Tuning an antibody against primosomal replication protein N

A leucine in a loop of primosomal replication protein N, from Pelistega, meets both chains of the antibody Fv in this design run. To one side lie strands that mix hydrophobic and charged residues, and nearby runs a C-terminal tail rich in valine.

The target, possibly one domain of the full protein: MNQLNLRARVIEVKPLRFTPAGIPVQELLLEHCGESLEAGYTRKVEFTVLAVAIGEIAQQVQQVALGTEITIQGFLSSSRKNSSKLVLHIQSAQFARQVPSKVLV

The starting antibody: VH: DVQLQESGPGLVKPSQSLSLTCSVTGYSITGGKYWSWIRQFPGNKLEWMGYILPNGYTSFNPSLKSRFSITRDTSKNQFFLKLNSVTTEDTATYYCTRVDRESMVIDFWGQGTSVTVSS VL: DIQLTQTTSSLSASLGDRVTISCRASQDIQGYLNWYQQKPDGTVKLLIYYTSNLASGVPSRFTASGSGRDYSLAISNLEQEDIATYFCQQNFLSPFTFGGGTKLEIK

Predicted complex (target, then binder):
């Protein structure tokens, strides 16, 4: 089983690209900030991860605004053969557009 | 009363590296905001260079290729710009800025520091 | 990259006037458009975020609107302190990009 659920924020949207066969590929950089219970203690968990959407899902995540919260179902794979760098492959996603409500200063 | 202040050399020779410091007061640089660099060329054009996240991860403008990096010293509440292999086209006023994580809006700017690249 | 065009690079007006500064994006940016004021001494501050929201401490004589690709900033009852260059900026997609600026002078 290689199945991941992740809530994250989009902090980079790379240019849409296509495979030689014309299949769309959308790469995103995601930031997760959350808390997890581990050994009876609440632990703050923060990280970034590269994500990729290929095919029909690429069109659904295309043009997502920076800062959008996205909930992802997908799987992890290496960025290239024999690499320890992981990429999150998006199979499905739910997202909401948020109008910034914070008063700055 | 968040304040950002740039410092560093005002003159750099071509092919050398530009190094700048942003000193932050009134807010911890690990406090959940992003920290970024923006430069303004002669003729007023503004270019966002990149930001560093609270966990140390960096994201940068592809136009800078691999010449640019951002680092930080959390004990001094400072973050840094390094730009390698500069040319006269890197002559600009450099601003350090804060980006609000929730809105992705640049909410504070430093005063700016002028950097000239000339032989 | 998303280009922002401010077609008016310089604008001259009298105290008490109302002026409007336009910004057009190369694509729909869904309201993710901010405005910044750069004073003659080079200092920069946020005026407006997400199309029309005033940043803290910004006078109500600043207003802004827009949608899709077209956005504008309006300044009513111009005051001497409004002498500045005004930049639009998008945070819809990376990289952040800026308009070319509109310099406002009071005659």

Every structure and outcome here is computed, with verdicts coming from predicted complexes rather than bench experiments. Antibody residues are marked HC (heavy chain) or LC (light chain), and all others, such as that leucine, L66, belong to the target. Numbering is sequential along each chain. Each variant is built on the best design so far and compared with it.

Variant 1. HC M104F with LC Q30L/Y49F gives much lower predicted affinity. In the starting design, HC M104 rests on target L66, LC Q30 hydrogen bonds to R97, and LC Y49 lies against P100 and K102 while bonding to the K102 backbone. The substitutions remove polar groups from both LC positions, which may matter, but the variant has no reliable pose to inspect. The starting design stays.

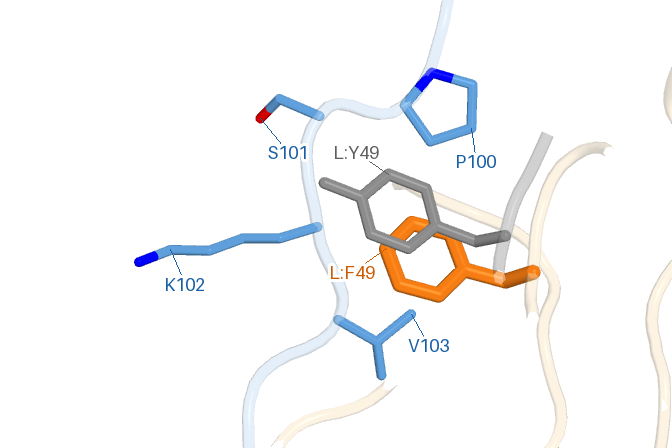
LC Y49F beside target P100 to V103, with the old side chain in gray, the new one in orange and target residues in blue. Each close-up shows one of several predicted models, with close polar atoms joined by dashes; the text counts only contacts that most of the models share.

Variant 2. HC D100E with LC Q30L is expected to reduce affinity. HC D100, in CDR-H3, has no stable target contact to begin with, and glutamate lengthens it while keeping the charge. Leucine at LC 30 cannot make glutamine's hydrogen bond to target R97. The resulting complex is too uncertain to show which change matters, and both are dropped.

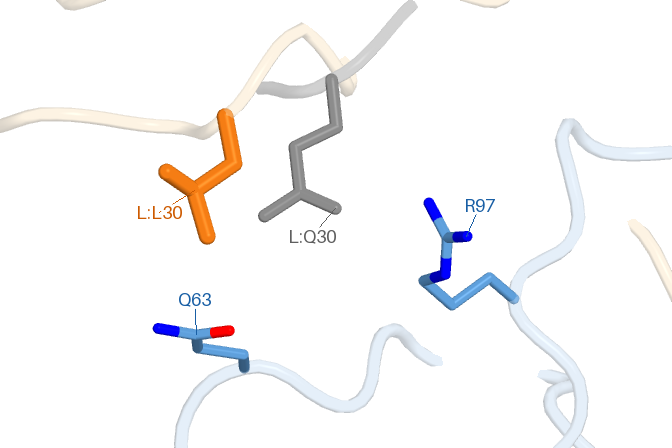
LC Q30L with target Q63 and R97.

Variant 3. With HC Y57M/S59E and LC Y50M/N91V, predicted affinity is far lower. The original tyrosines offer broad surfaces, HC Y57 to target L29 and T48, and LC Y50 to V99 and P100. HC S59 hydrogen bonds to E12, so glutamate there would bring two negative charges together. LC N91 only grazes L66. Lost ring packing and repulsion are plausible costs, though no dependable pose confirms them. Nothing is kept.

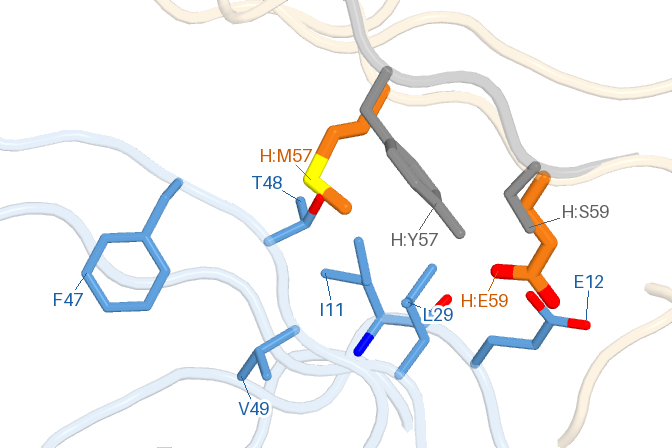
HC Y57M/S59E laid onto the earlier design's pose, near target I11, E12, L29 and T48.

Variant 4. HC S103N with LC L93F lowers predicted affinity. Before the change, HC S103 sits against target P100, and LC L93 against V13 and Q63. Both replacements are bulkier and might crowd those spots, but the model cannot place this variant with confidence. The starting design remains the best so far.

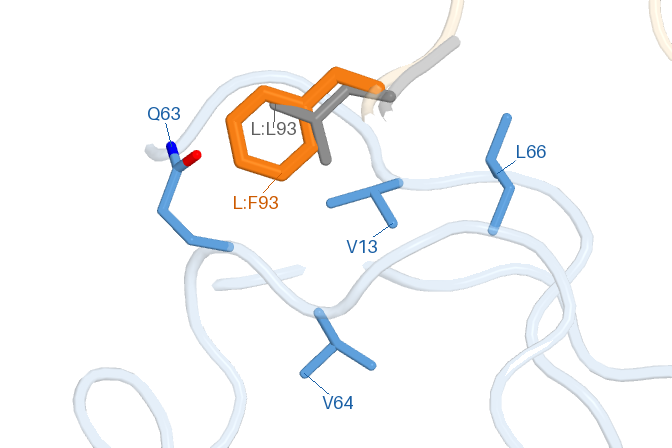
LC L93F laid onto the earlier design's pose, with target V13, Q63, V64 and L66.

Variant 5. HC Y34F/L53I/S59D with LC Y32P is expected to reduce affinity sharply. HC Y34 hydrogen bonds to target R9 and E31, and shares the I11 and E31 surface with HC L53. Phenylalanine lacks its hydroxyl, isoleucine reshapes that neighbor, and aspartate again sets an acid by E12. Proline replaces an LC tyrosine that covers A65 and bonds to the Q98 backbone. With no trustworthy pose, blame cannot be divided, and all four are discarded.

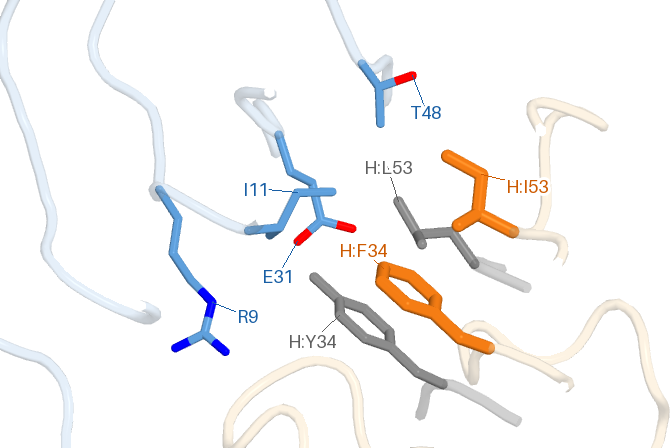
HC Y34F/L53I with target R9, I11, E31 and T48.

Variant 6. For HC F108I with LC Y32M/F92K, predicted affinity is higher. LC K92 hydrogen bonds to the backbone of target Q62, replacing phenylalanine's packing on Q63 and A65 and its backbone bond with L66. Lysine's long, flexible chain can reach such a carbonyl. LC M32 keeps the A65 contact but loses the Q98 bond, and HC I108 lets go of V105. The bonds from HC R101 to R9 and LC Q27 to Q63 also disappear. With so much lost, the contacts only partly explain the gain. All three substitutions carry forward.

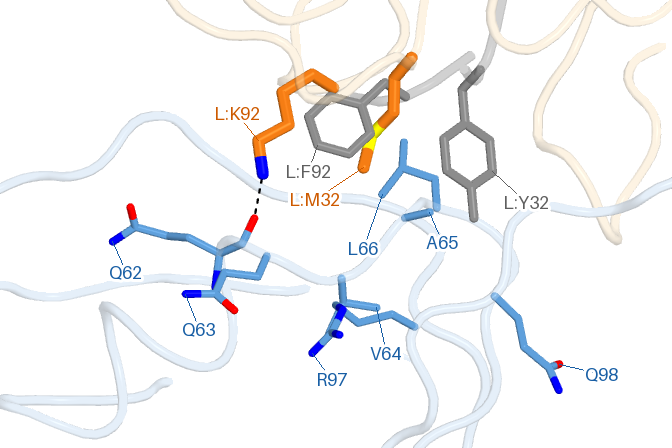
LC F92K/Y32M with target Q62 to L66, R97 and Q98.

Variant 7. HC I108F with LC L93V is expected to enhance affinity. The restored HC phenylalanine again meets target V105, and LC S56 joins it there. In CDR-L3, the shorter valine packs against P15, where leucine touched V13. Either better coverage of the tail or a snugger fit at the proline could be responsible. This becomes the best design so far.

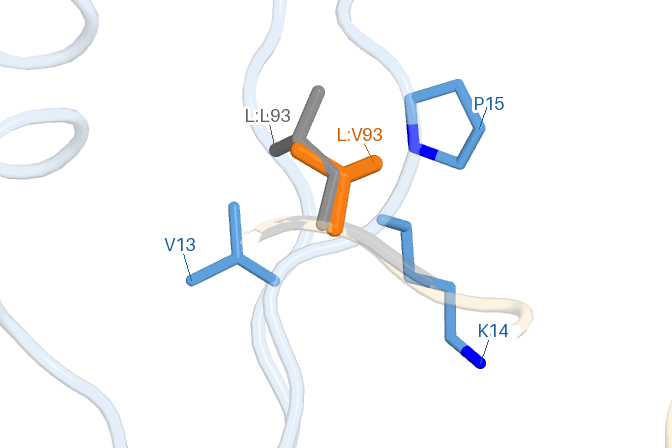
LC L93V with target V13, K14 and P15.

Variant 8. HC L53T/S103H with LC Y50W/S94V sends predicted affinity far lower. HC T53 only brushes target I11, which leucine covered, and HC H103 finds no lasting contact in place of serine's light ones. LC W50 lies on A65 instead of P100. LC V94 still meets E12 but loses serine's backbone-to-backbone bond with V13. HC M104 also leaves I11, and contacts with S101 and V103 go. The interface appears to loosen in several places, and the variant is set aside.

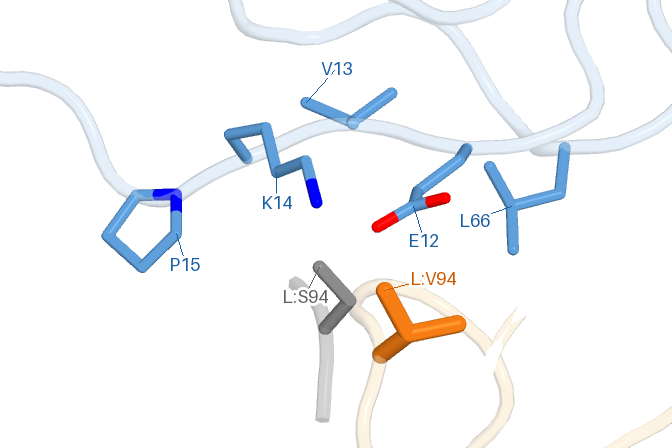
LC S94V with target E12 to P15 and L66.

Variant 9. HC S103T leaves predicted affinity about the same. Serine and threonine both merely skim target L66, G67 and the tail, although HC E102 loses its contact with S101. The extra methyl group seems tolerated without finding anything useful to bury. Serine stays.

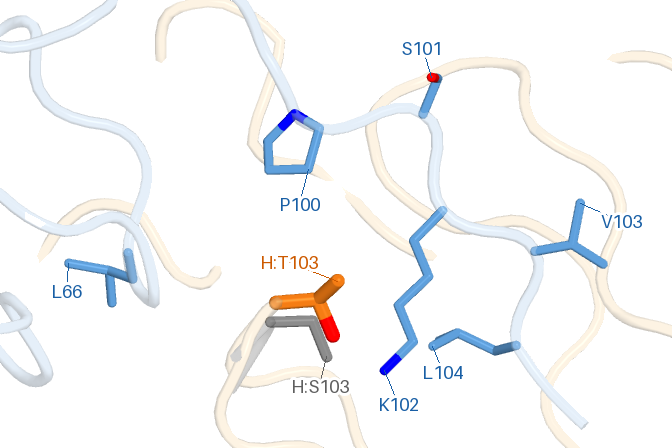
HC S103T with target L66 and P100 to L104.

Variant 10. With HC M104F/D107Y and LC Q30L/F96L, predicted affinity is higher. HC Y107 lies on target V103 and V105, a more natural partner for these valines than an aspartate that hardly reached the tail. HC F104 keeps methionine's contacts with I11 and L66, while LC L96 draws back from L66. LC L30 settles against Q63, which glutamine by now only grazed. Elsewhere, HC Y51 trades packing on E12 for a bond to the I11 backbone, HC L53 reaches E31, and HC D100 reaches V103. All four carry forward, including two that fared badly in variant 1 with different companions.

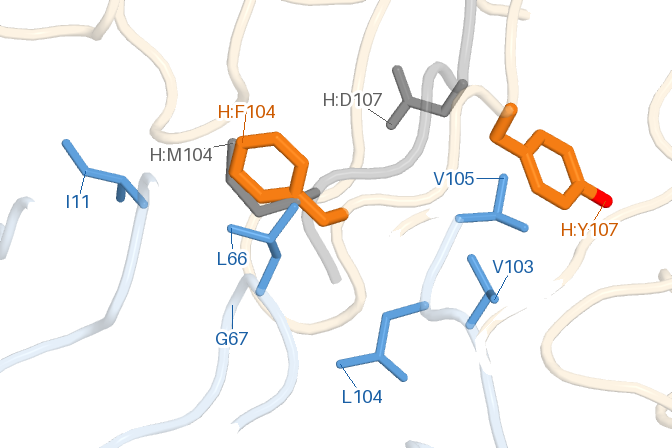
HC M104F/D107Y with target I11, L66, G67 and V103 to V105.

Variant 11. HC R101L with LC L30V/Y49S is expected to reduce affinity greatly. HC L101 still touches target R9 and removes a close pairing of positive charges, but it forfeits the salt bridge to E31. HC Y34 loses its hold on E31 too. The smaller LC V30 and S49 scarcely reach Q63 and V103, and the LC 49 bond to the S101 backbone is gone. Relieving the repulsion apparently cannot offset these losses, so nothing is kept.

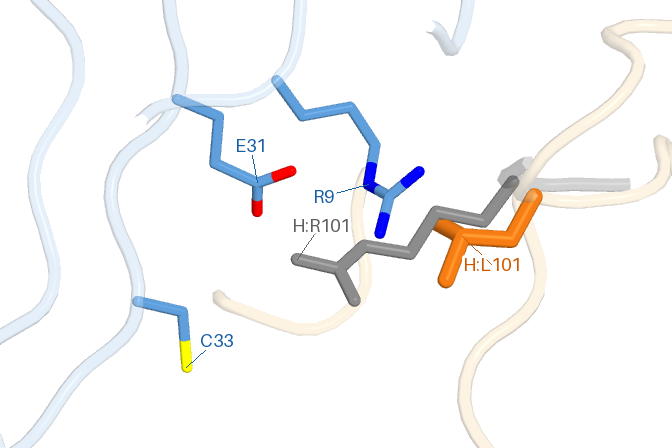
HC R101L with target R9, E31 and C33.

Variant 12. Predicted affinity for HC Y57I with LC S94A is much lower. Isoleucine barely reaches target L29 and T48, which the tyrosine ring covered. Alanine loses serine's packing on E12 and its hydrogen bonding to the V13 backbone. The pose shifts: HC R101 picks up R9 and E46, while HC Y34 slips off I11 and, with HC L53, stops packing on E31. The original pair may help hold the antibody in register, and both stay.

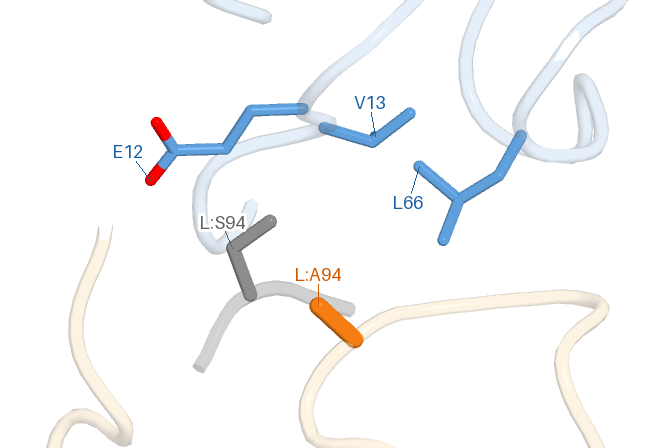
LC S94A with target E12, V13 and L66.

Variant 13. LC Y49F is expected to enhance affinity. This framework position gives up its hydrogen bond to the backbone of target S101, but the ring now lies along S101 and K102 as well as V103. HC D100 and HC E102 also gain contact with L104. Removing the hydroxyl probably lets the tail settle more closely, and the substitution is kept. Every change from variant 1 is now in the best design so far, a sign of how much context matters.

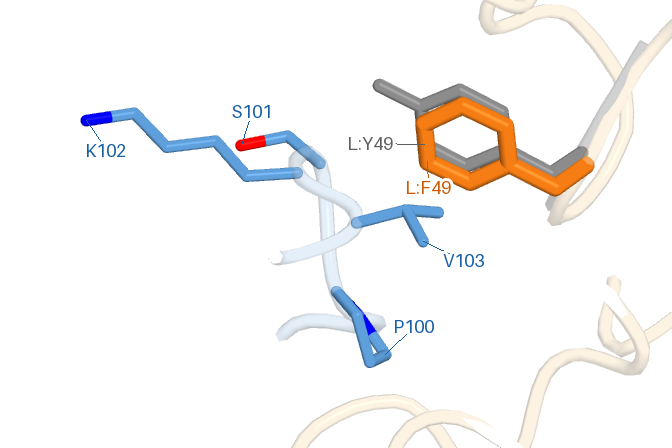
LC Y49F with target P100, S101, K102 and V103.

Variant 14. LC L96F makes predicted affinity far lower. Phenylalanine packs on target L66, which leucine hardly touches, and HC F104 gains G67. However, HC Y34 and HC L53 lose their packing on E31, and HC N55 loses E46. With a phenylalanine already on L66, a second ring may push the heavy chain out of place. Leucine stays.

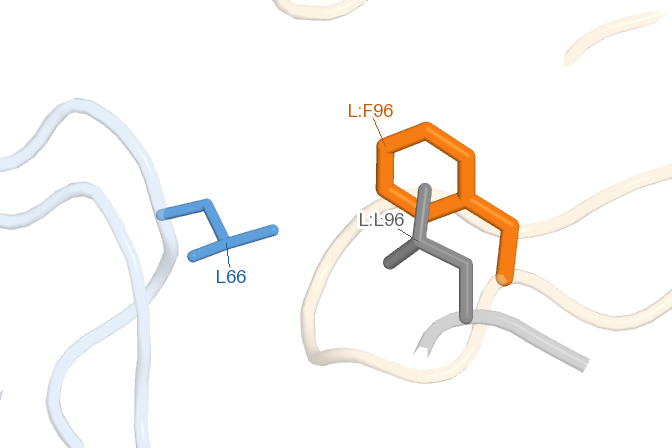
LC L96F with target L66.

Variant 15. HC F104M with LC L30N gives lower predicted affinity. Methionine touches target I11 and L66 just as phenylalanine does, so the contacts reveal no difference there. Asparagine only skims Q63 and V99, losing leucine's packing on Q63. That loss, or the absence of a rigid ring at HC 104, could account for the decline. Neither change is kept.

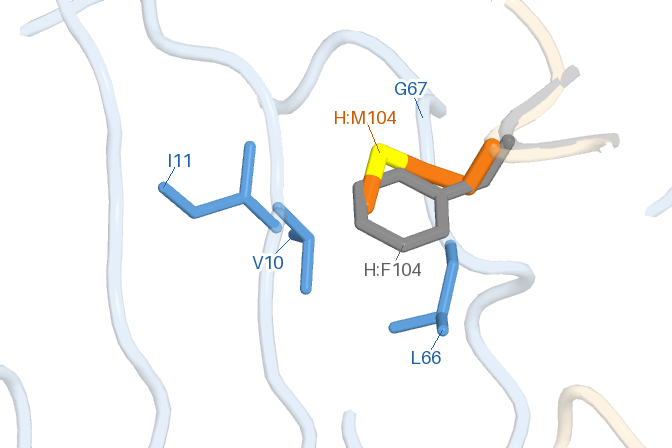
HC F104M with target V10, I11, L66 and G67.

The best design overall is variant 13, with a confidently modelled interface and much higher predicted affinity than the start. It carries HC M104F/D107Y and LC Q30L/Y32M/Y49F/F92K/L93V/F96L.

Its sequence: VH: DVQLQESGPGLVKPSQSLSLTCSVTGYSITGGKYWSWIRQFPGNKLEWMGYILPNGYTSFNPSLKSRFSITRDTSKNQFFLKLNSVTTEDTATYYCTRVDRESFVIYFWGQGTSVTVSS VL: DIQLTQTTSSLSASLGDRVTISCRASQDILGMLNWYQQKPDGTVKLLIFYTSNLASGVPSRFTASGSGRDYSLAISNLEQEDIATYFCQQNKVSPLTFGGGTKLEIK

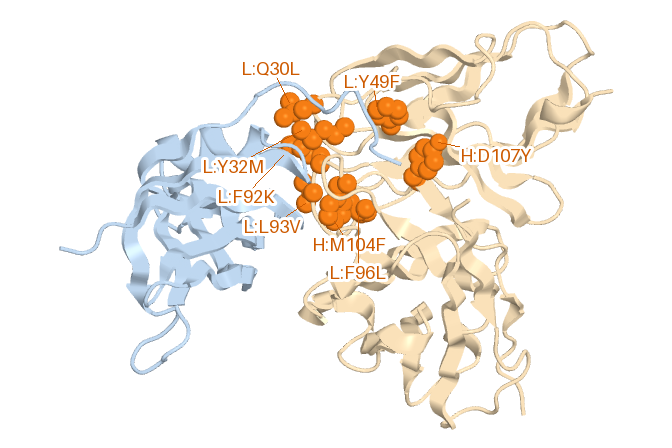
The final complex, with the target in pale blue, the antibody in pale orange and side chains that differ from the start as orange spheres.

So what does this target want? Along its tail, the predictions favor aromatic cover: HC Y107 and HC F108 on the terminal valines, LC Y50 on V99 and P100, and phenylalanine at LC 49, the only gain traced to a single substitution. At I11 and L66 they favor HC F104 paired with the smaller LC L96. Around Q62 to A65 and P15, the favored combination is LC L30, M32, K92 and V93, though none is tested alone.

On the strands, the predictions favor keeping polar partners and their supporting packing: HC Y34 and HC R101 for E31, HC Y51 and HC S59 for E12, LC S94 for the V13 backbone, HC L53 on I11, and HC Y57 over L29 and T48. The clearest thing to avoid is a ring at LC 96 alongside HC F104. Acids at HC 59, larger residues than threonine at HC 103, and replacements for these strand anchors also appear only in variants with lower predicted affinity, although always in company with other substitutions.